# Reshaping a nanobody against a YybH family protein

The starting design is a nanobody that meets its target, a bacterial YybH family protein, mainly through its CDR3 loop.

Target: MKEPLEGLSLYFQKRHVFIAAFCWIFINPVSAENILAQSSEQQIRAVREASNAALKALDEEANSEFLTDDVLITTGNGTLISGKDKLRDYIADASDAQPMYWVRTPDEIIVNDVRGLAWEAGVWHGYHADDINGETSVFHGNYAAQWIRKSGEWKIQSQLFVTLN

Starting nanobody: QVQLVESGGGLVQSGDSLRLSCTASGRSIGDLLLGWYRQAPGKRRELVADISAGLSTNYADSVKGRFTISRDNTKDTVYLQMNSLKPEDTAVYYCNAVNPDRVVEYWGKGTQVTVSS

The two are predicted to dock like this:
């Protein structure tokens, strides 16, 4: 704990999590849809897991790929952040401190496939960087997010966080 | 530059009390989650107690009823009152401050507590 990882900034080769499934709509439409198609909810859960992994690796650049360029974020202290550039500046302002990570766990995801929009709500837990297994939550709160499908990919268009610890 | 400085450690006998203090410089602590951790030789660092900005407290099972965490935001200080000390409490005690909104933290350098039987 006295030794931060040697300035670890994991270089991710960016690959979106891709789960390919065959669609056999013509064999058994209900059963084929349930077995072969990855629902929009499943895709969003996969992106959320990848975002959690990027934050655990302290990889801001990898995590930013899951956000829209014009993302809106309300932080737990009420700070309003508009766009990726402002988010980068906000993160950089805390450079005299040791980064931690947090894990967002959705309780609910509701998708409107026609509009290409989704609602996510859940809880989040923060961890010391050296707690790589997420065994001891240090702080927590609630969050909500709006997702949007752009160019076949689900991205986070807005998030709000409330610290409840 | 934010710094956390612990004090109040020392050598005591089983059954004694100690009060640890941790004073922050470089910013106020009023919006921070403050905590005490300890690490005994050959063991992982473990949470002892923490206290939120809203004064909610959490304690490790091994210290419940014996230790009390408190904060004085006007002095930028967090305290750990340690009563009924046992040899198993022997460790380096570290002060921790967390800014949950920015997801960053600060650590003190620690103070030794040694409890002889």
């Amino acid at each position: 704990m006295k030794e931060p990882l040697e300035g670890l900034s994991l270089y991710f080769q960016k690959r979106h999590v891709f789960i390919a499934a065959f669609c056999w709509i013509f064999i058994n439409p209900v059963s084929a849809e349930n077995i072969l198609a990855q629902s929009s909810e499943q895709q969003i859960r996969a992106v959320r897991e990848a975002s959690n992994a990027a934050l655990k690796a302290l990889d801001e650049e990898a995590n930013s790929e899951f956000l829209t360029d014009d993302v809106l974020i309300t932080t737990g202290n009420g700070t309003l952040i508009s766009g990726k550039d402002k988010l980068r500046d906000y993160i950089a302002d805390a450079s005299d401190a040791q980064p931690m990570y947090w894990v967002r766990t959705p309780d609910e995801i509701i998708v409107n496939d026609v509009r290409g929009l989704a609602w996510e709500a859940g809880v989040w837990h923060g961890y010391h960087a050296d707690d790589i297994n997420g065994e001891t939550s240090v702080f927590h709160g609630n969050y909500a997010a709006q997702w949007i499908r752009k160019s076949g990919e689900w991205k986070i268009q807005s998030q709000l966080f409330v610290t409840l610890n | 530059q934010v710094q956390l400085v612990e004090s109040g450690g020392g050598l005591v006998q089983s059954g004694d009390s100690l009060r640890l203090s941790c004073t922050a410089s470089g910013r106020s602590i009023g919006d921070l989650l403050l905590g005490w951790y300890r690490q005994a030789p050959g063991k992982r660092r473990e949470l002892v107690a923490d206290i939120s900005a809203g004064l909610s407290t959490n304690y490790a099972d091994s210290v419940k009823g014996r230790f009390t965490i408190s904060r004085d935001n006007t002095k930028d200080t967090v305290y750990l009152q340690m009563n009924s000390l046992k040899p198993e409490d022997t460790a380096v005690y570290y002060c921790n401050a967390v800014n949950p909104d920015r997801v960053v933290e600060y650590w003190g350098k620690g103070t030794q507590v040694t409890v002889s039987s």

Numbering runs sequentially along each chain, not by an antibody scheme. The binder's Val103 and Glu105 form backbone-to-backbone hydrogen bonds with target Met100 and Gln98, respectively. Binder Val98 and Pro100 rest against target Phe139, while Glu105 and framework residues Tyr37 and Trp107 gather around target His128.

All structures and outcomes here are computed, with nothing measured in a lab. Each variant is built from and compared with the baseline, the best design so far.

## 1. V103G/E105L/Y106F

Together, V103G/E105L/Y106F are predicted to impair binding severely. The variant has no reliable placement on the target. Glycine removes the side chain that lay against target Met100, Tyr101 and Trp102, and leucine cannot reproduce glutamate's hydrogen bond to target His128. Either could matter, as could the hydroxyl lost from binder Tyr106.

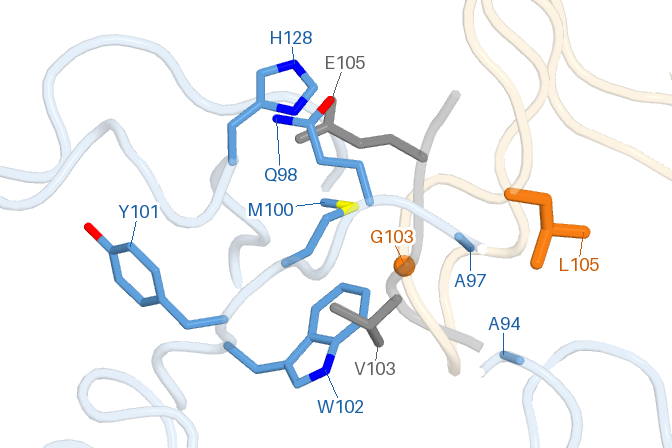
E105L and V103G near target Met100, Trp102 and His128, with old side chains gray, new ones orange and target residues blue. The close-ups each come from a single predicted structure, whose polar contacts are dashed; the text follows the consensus of the predictions, so the two can differ.

## 2. N96D/V98T/R102Q

Predicted affinity falls steeply with N96D/V98T/R102Q, and no convincing complex emerges. Threonine brings a hydroxyl to the greasy contact with target Met100 and Phe139, glutamine replaces the arginine on target Tyr90, and aspartate adds charge near target His128. Their effects cannot be separated.

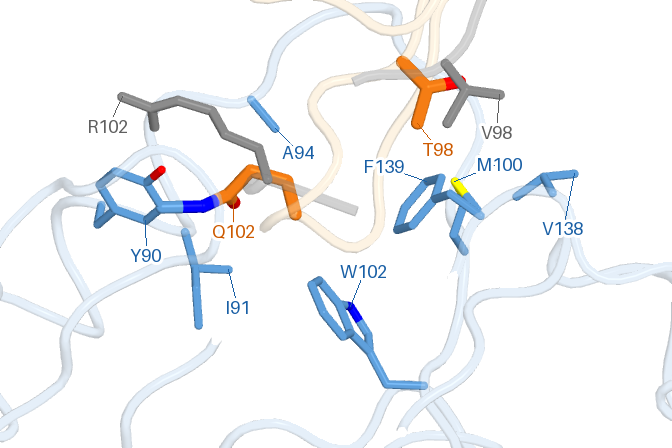
R102Q and V98T with target Tyr90, Met100 and Phe139.

## 3. V104T

V104T alone is expected to hurt badly, leaving the binding geometry uncertain. The valine sits against target Ala94, Ala97 and Gln98. Threonine has nearly the same shape but trades a methyl for a hydroxyl, which suggests that this alanine-lined patch tolerates polarity poorly.

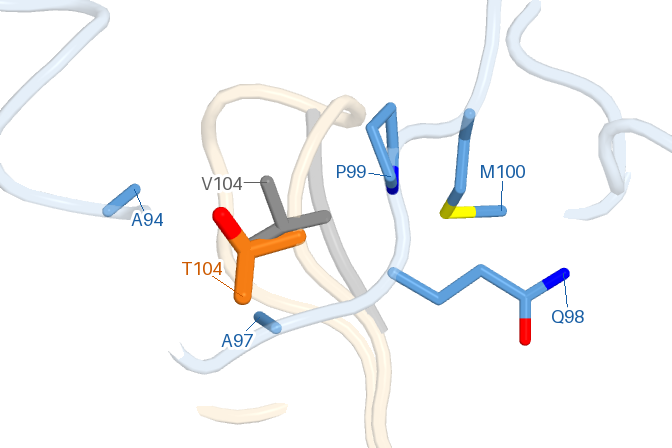
V104T, overlaid on the baseline pose, beside target Ala94, Ala97 and Gln98.

## 4. N96F/P100E/V104M

N96F/P100E/V104M is predicted to destabilize the complex greatly. With no dependable structure, only the old contacts offer clues. Glutamate puts charge where proline met target Phe139, while methionine and phenylalanine add bulk near target Ala94 and His128, respectively. Any of these might be responsible.

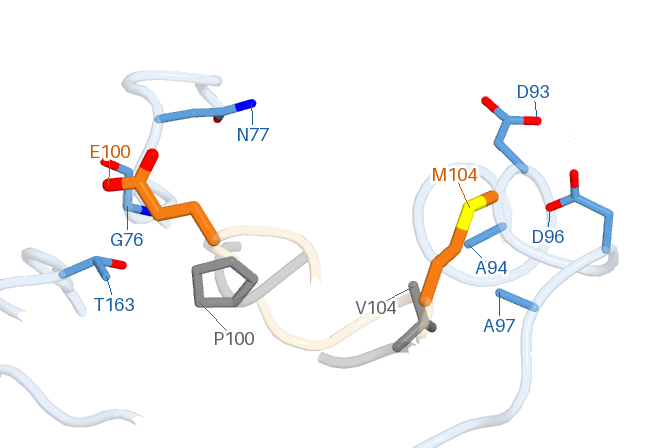
V104M and P100E, overlaid on the baseline pose, with target Ala94, Ala97 and Thr163.

## 5. S56N

With S56N, predicted affinity rises, and this variant becomes the baseline. The CDR2 serine has no lasting contact, whereas the longer asparagine just grazes the target's terminal Asn165. A polar group may suit that spot, but so faint a contact hardly explains the gain.

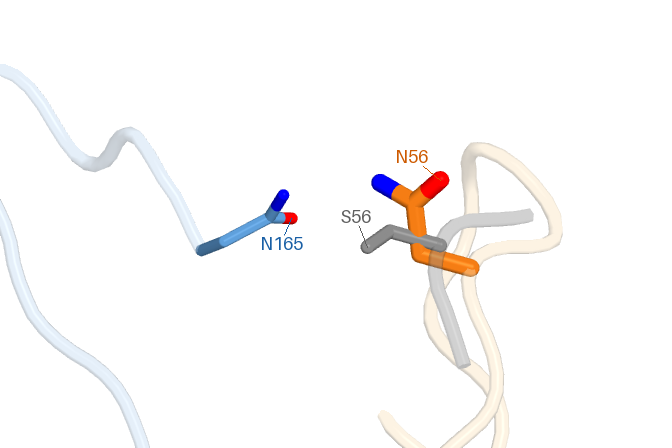
S56N and target Asn165.

## 6. E105W

E105W is predicted to be strongly deleterious, and the nanobody no longer docks convincingly. Glutamate lies along target Gln98 and Met100 and hydrogen-bonds to His128. Tryptophan lacks its acceptor oxygens and may be too bulky to preserve the backbone pairing.

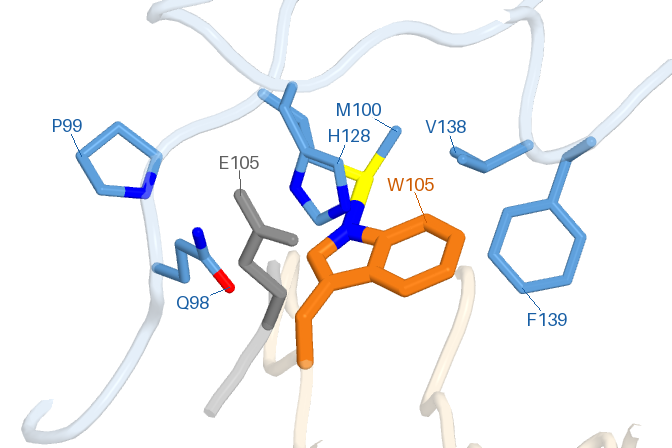
E105W among target Gln98, Met100 and His128.

## 7. P100S

P100S is expected to hurt. Serine keeps the contacts with target Phe139 and Thr163 and adds hydrogen bonds to Asn77 and Thr163, yet the nanobody sits differently. Proline's ring restricts the backbone, and that shaping of CDR3 may be worth more than the new bonds.

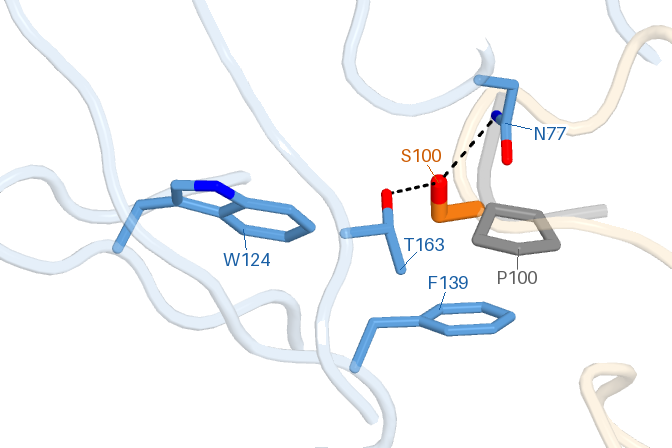
P100S with target Asn77, Phe139 and Thr163.

## 8. S52R/D101N/V104T

A large drop in predicted affinity follows S52R/D101N/V104T, with no trustworthy bound arrangement. V104T was already very costly alone and could account for this. The separate effects of arginine near target Asn165 and of the lost charge beside target Asn77 are unknown.

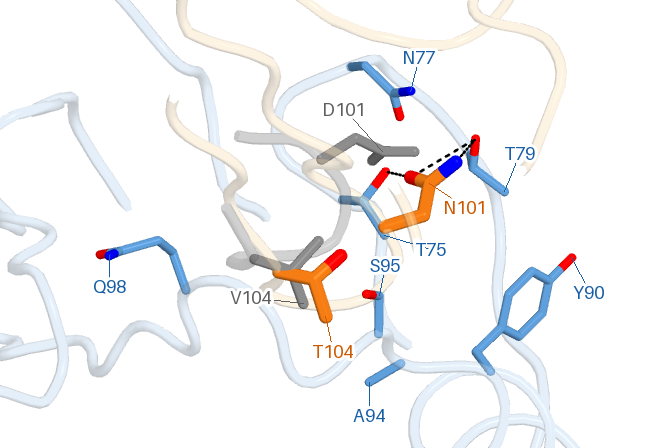
D101N and V104T near target Asn77, Tyr90 and Ala94.

## 9. V103M

V103M is predicted to be neutral and is not kept. Methionine preserves the backbone bond to target Met100 and the contact with Trp102, but exchanges packing against Met100 and Tyr101 for Phe139. Binder Asp101 also gains a hydrogen bond to target Asn77. The changes seem to cancel.

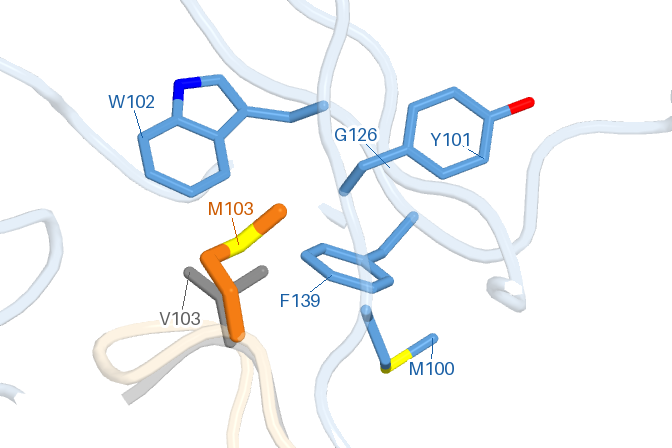
V103M with target Met100, Trp102 and Phe139.

## 10. L33R/P100D/E105Q

L33R/P100D/E105Q is predicted to impair binding heavily, and the interface is left unresolved. Charges replace the nonpolar groups touching target Val138 and Phe139, while the partner of target His128 loses its charge. Burying charged groups is generally costly, though no swap is isolated here.

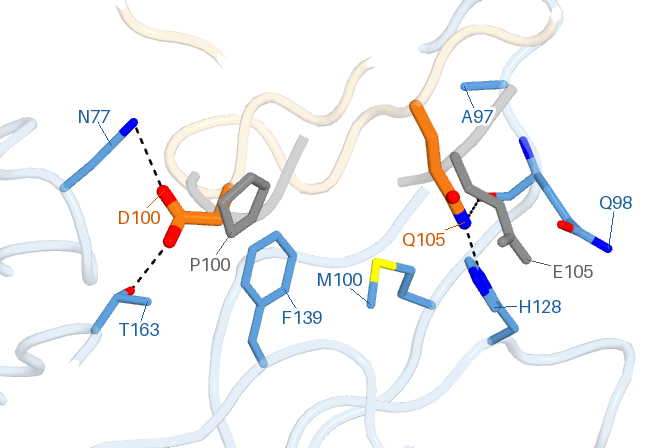
E105Q and P100D with target His128, Phe139 and Thr163.

## 11. L33I/V103M/Y106A

The combination L33I/V103M/Y106A is expected to hurt a great deal, and it yields no clear docking position. Since V103M alone was neutral, suspicion falls on removing the tyrosine ring from target Ala97, reshaping the contact with target Val138, or an interplay among the swaps.

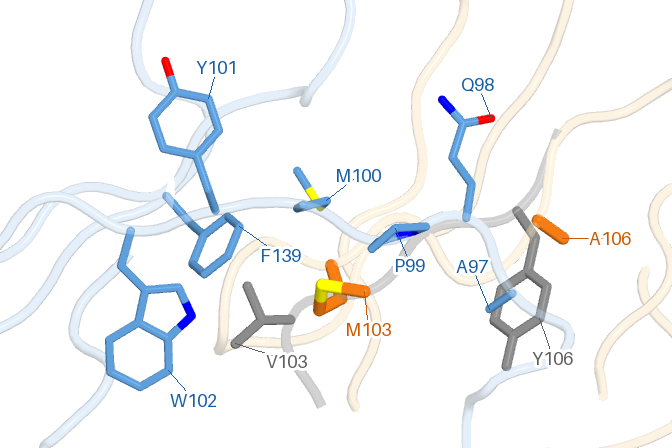
V103M and Y106A, overlaid on the baseline pose, near target Ala97, Met100 and Trp102.

## 12. R102V

Predicted affinity falls with R102V. Valine still touches target Tyr90 but cannot donate arginine's hydrogen bond to that residue's backbone, a likely cause. A new bond from binder Asp101 to the backbone of target Asn77 apparently does not compensate.

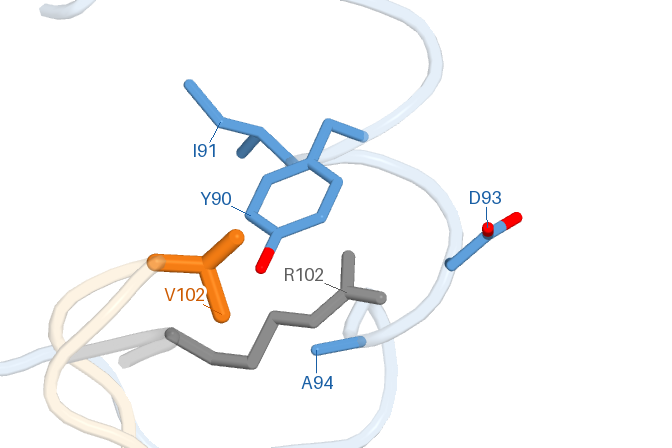
R102V beside target Tyr90 and Ala94.

## 13. S52F/A53S/V103F

S52F/A53S/V103F is predicted to stabilize the complex, and all three swaps join S56N in the baseline. Phe103 retains the backbone bond to target Met100 and nestles among Trp102, Trp124 and Phe139, an aromatic cluster well suited to another ring.

Binder Phe52 makes fuller contact with target Asn165 than serine did, and binder Asp101 gains a bond to the backbone of target Asn77. Ser53 has no consistent partner. Both new rings plausibly contribute, but this variant cannot apportion the credit.

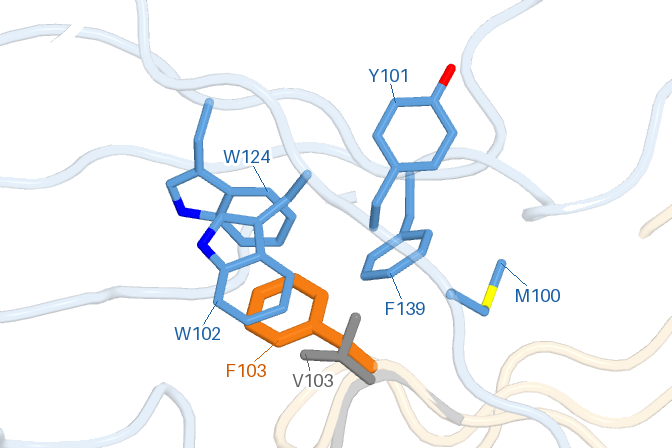
V103F with target Trp102, Trp124 and Phe139.

## 14. L33I

L33I leaves predicted affinity about where it was, so leucine stays. This CDR1 side chain shifts from target Val138 to neighboring Phe139, seemingly trading one hydrophobic contact for a comparable one.

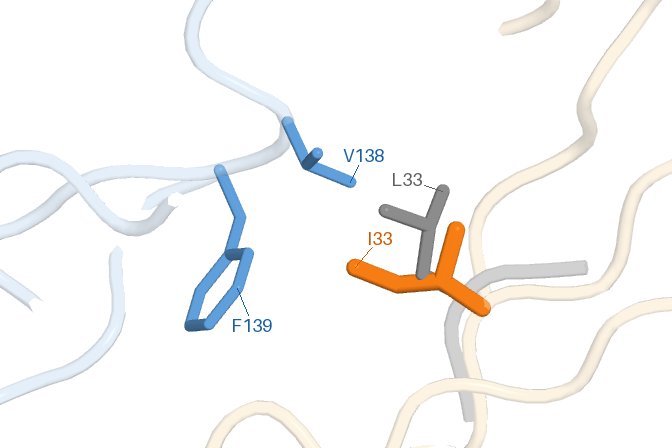
L33I beside target Val138 and Phe139.

## 15. F103M

F103M is predicted to be deleterious. Methionine reaches target Trp102 and Phe139 but not Trp124. Binder Asp101 also shifts, leaving target Gly76 and Thr163 for Thr75. This single swap shows that phenylalanine matters here, probably because its broad ring fills the aromatic site more completely.

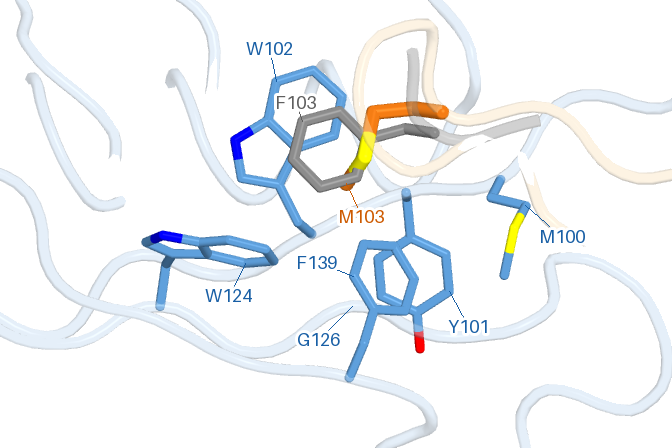
F103M with target Trp102, Trp124 and Phe139.

## 16. L33G/F52S/E105S

With L33G/F52S/E105S, predicted affinity falls sharply. Ser105 keeps the backbone bond to target Gln98 but loses His128. Gly33 gives up target Val138 and only brushes Phe139, while Ser52 hydrogen-bonds to target Asn165 in place of the ring's packing.

Elsewhere, binder Arg45 loses its backbone bond to target Asn133, and binder Phe103 parts from target Phe139. Shrinking these side chains together appears to loosen the wider interface.

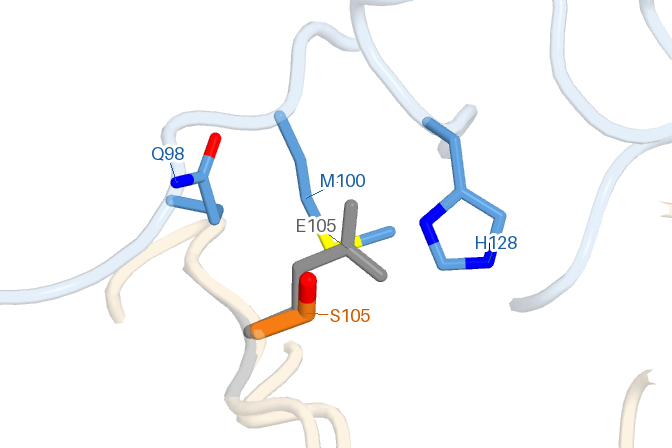
E105S with target Gln98, Met100 and His128.

## 17. L55G

L55G is expected to help and enters the baseline. Neither residue touches the target persistently. Binder Arg44 gains contact with target Asn133, while binder Leu33 loses target Val138. These contacts do not explain the result, though glycine might let CDR2 turn more comfortably.

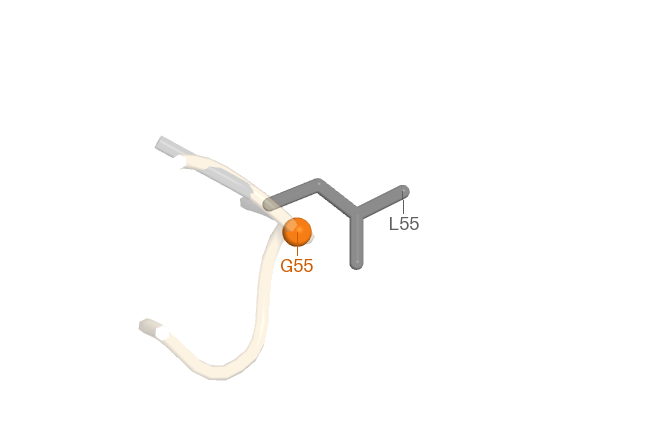
L55G, with no target residue close enough to be drawn.

## 18. F103R

F103R is predicted to destabilize the complex severely. The backbone bond to target Met100 and the contact with Trp102 survive, but Trp124 and Phe139 are lost, and the new positive charge lies near the target's own Arg104. Poorer packing and repulsion probably outweigh binder Asp101's new hydrogen bonds to target Thr75 and Tyr90.

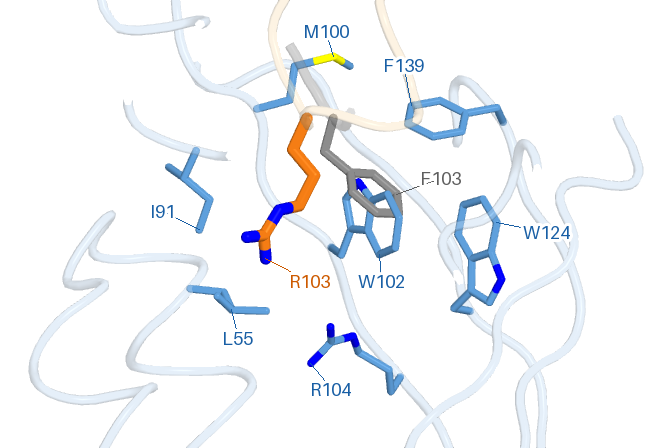
F103R with target Trp102, Arg104, Trp124 and Phe139.

## What this target wants

The best design carries S52F/A53S/L55G/S56N/V103F. Its interface is modelled with confidence, and it is predicted to bind far better than the starting nanobody.

Final nanobody: QVQLVESGGGLVQSGDSLRLSCTASGRSIGDLLLGWYRQAPGKRRELVADIFSGGNTNYADSVKGRFTISRDNTKDTVYLQMNSLKPEDTAVYYCNAVNPDRFVEYWGKGTQVTVSS

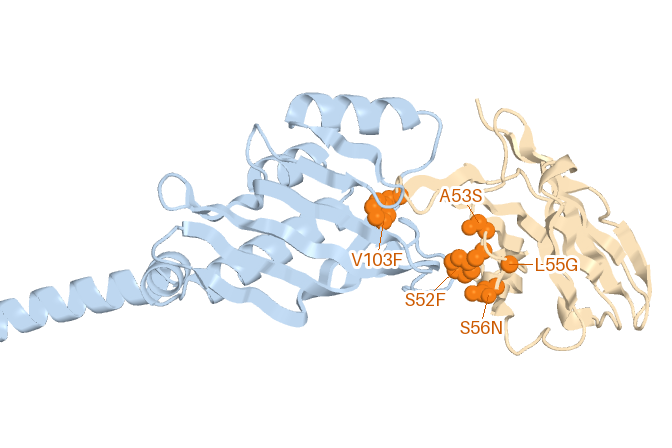
The final complex, with the target pale blue, the binder pale orange and side chains that differ from the start as orange spheres.

The predictions favor an interface carried by CDR3, whose backbone pairs with target Gln98 and Met100. At binder position 103, phenylalanine is the best of the residues tried, spanning target Trp102, Trp124 and Phe139. Position 104 favors a small nonpolar side chain against the target's alanines, and position 105 a glutamate that reaches target His128. Proline is preferred at 100, probably for loop shape, and arginine at 102, probably for its bond to target Tyr90.

Around that core, framework Tyr37 and Trp107 contact target His128 and Ile132, and binder Arg44, Arg45 and Leu47 engage the target loop from Asp131 to Gly134, though none was varied. The periphery looks more adaptable: position 33 accepts leucine or isoleucine, and CDR2 favors Gly55 and Asn56 despite little direct contact. Phe52 and Ser53 were never tested alone.

The predictions argue against positive charge at binder position 103, added polarity at 104 and a bulky ring at 105. They also warn against giving up a well-fitted side chain for extra hydrogen bonds, which do not by themselves raise predicted affinity.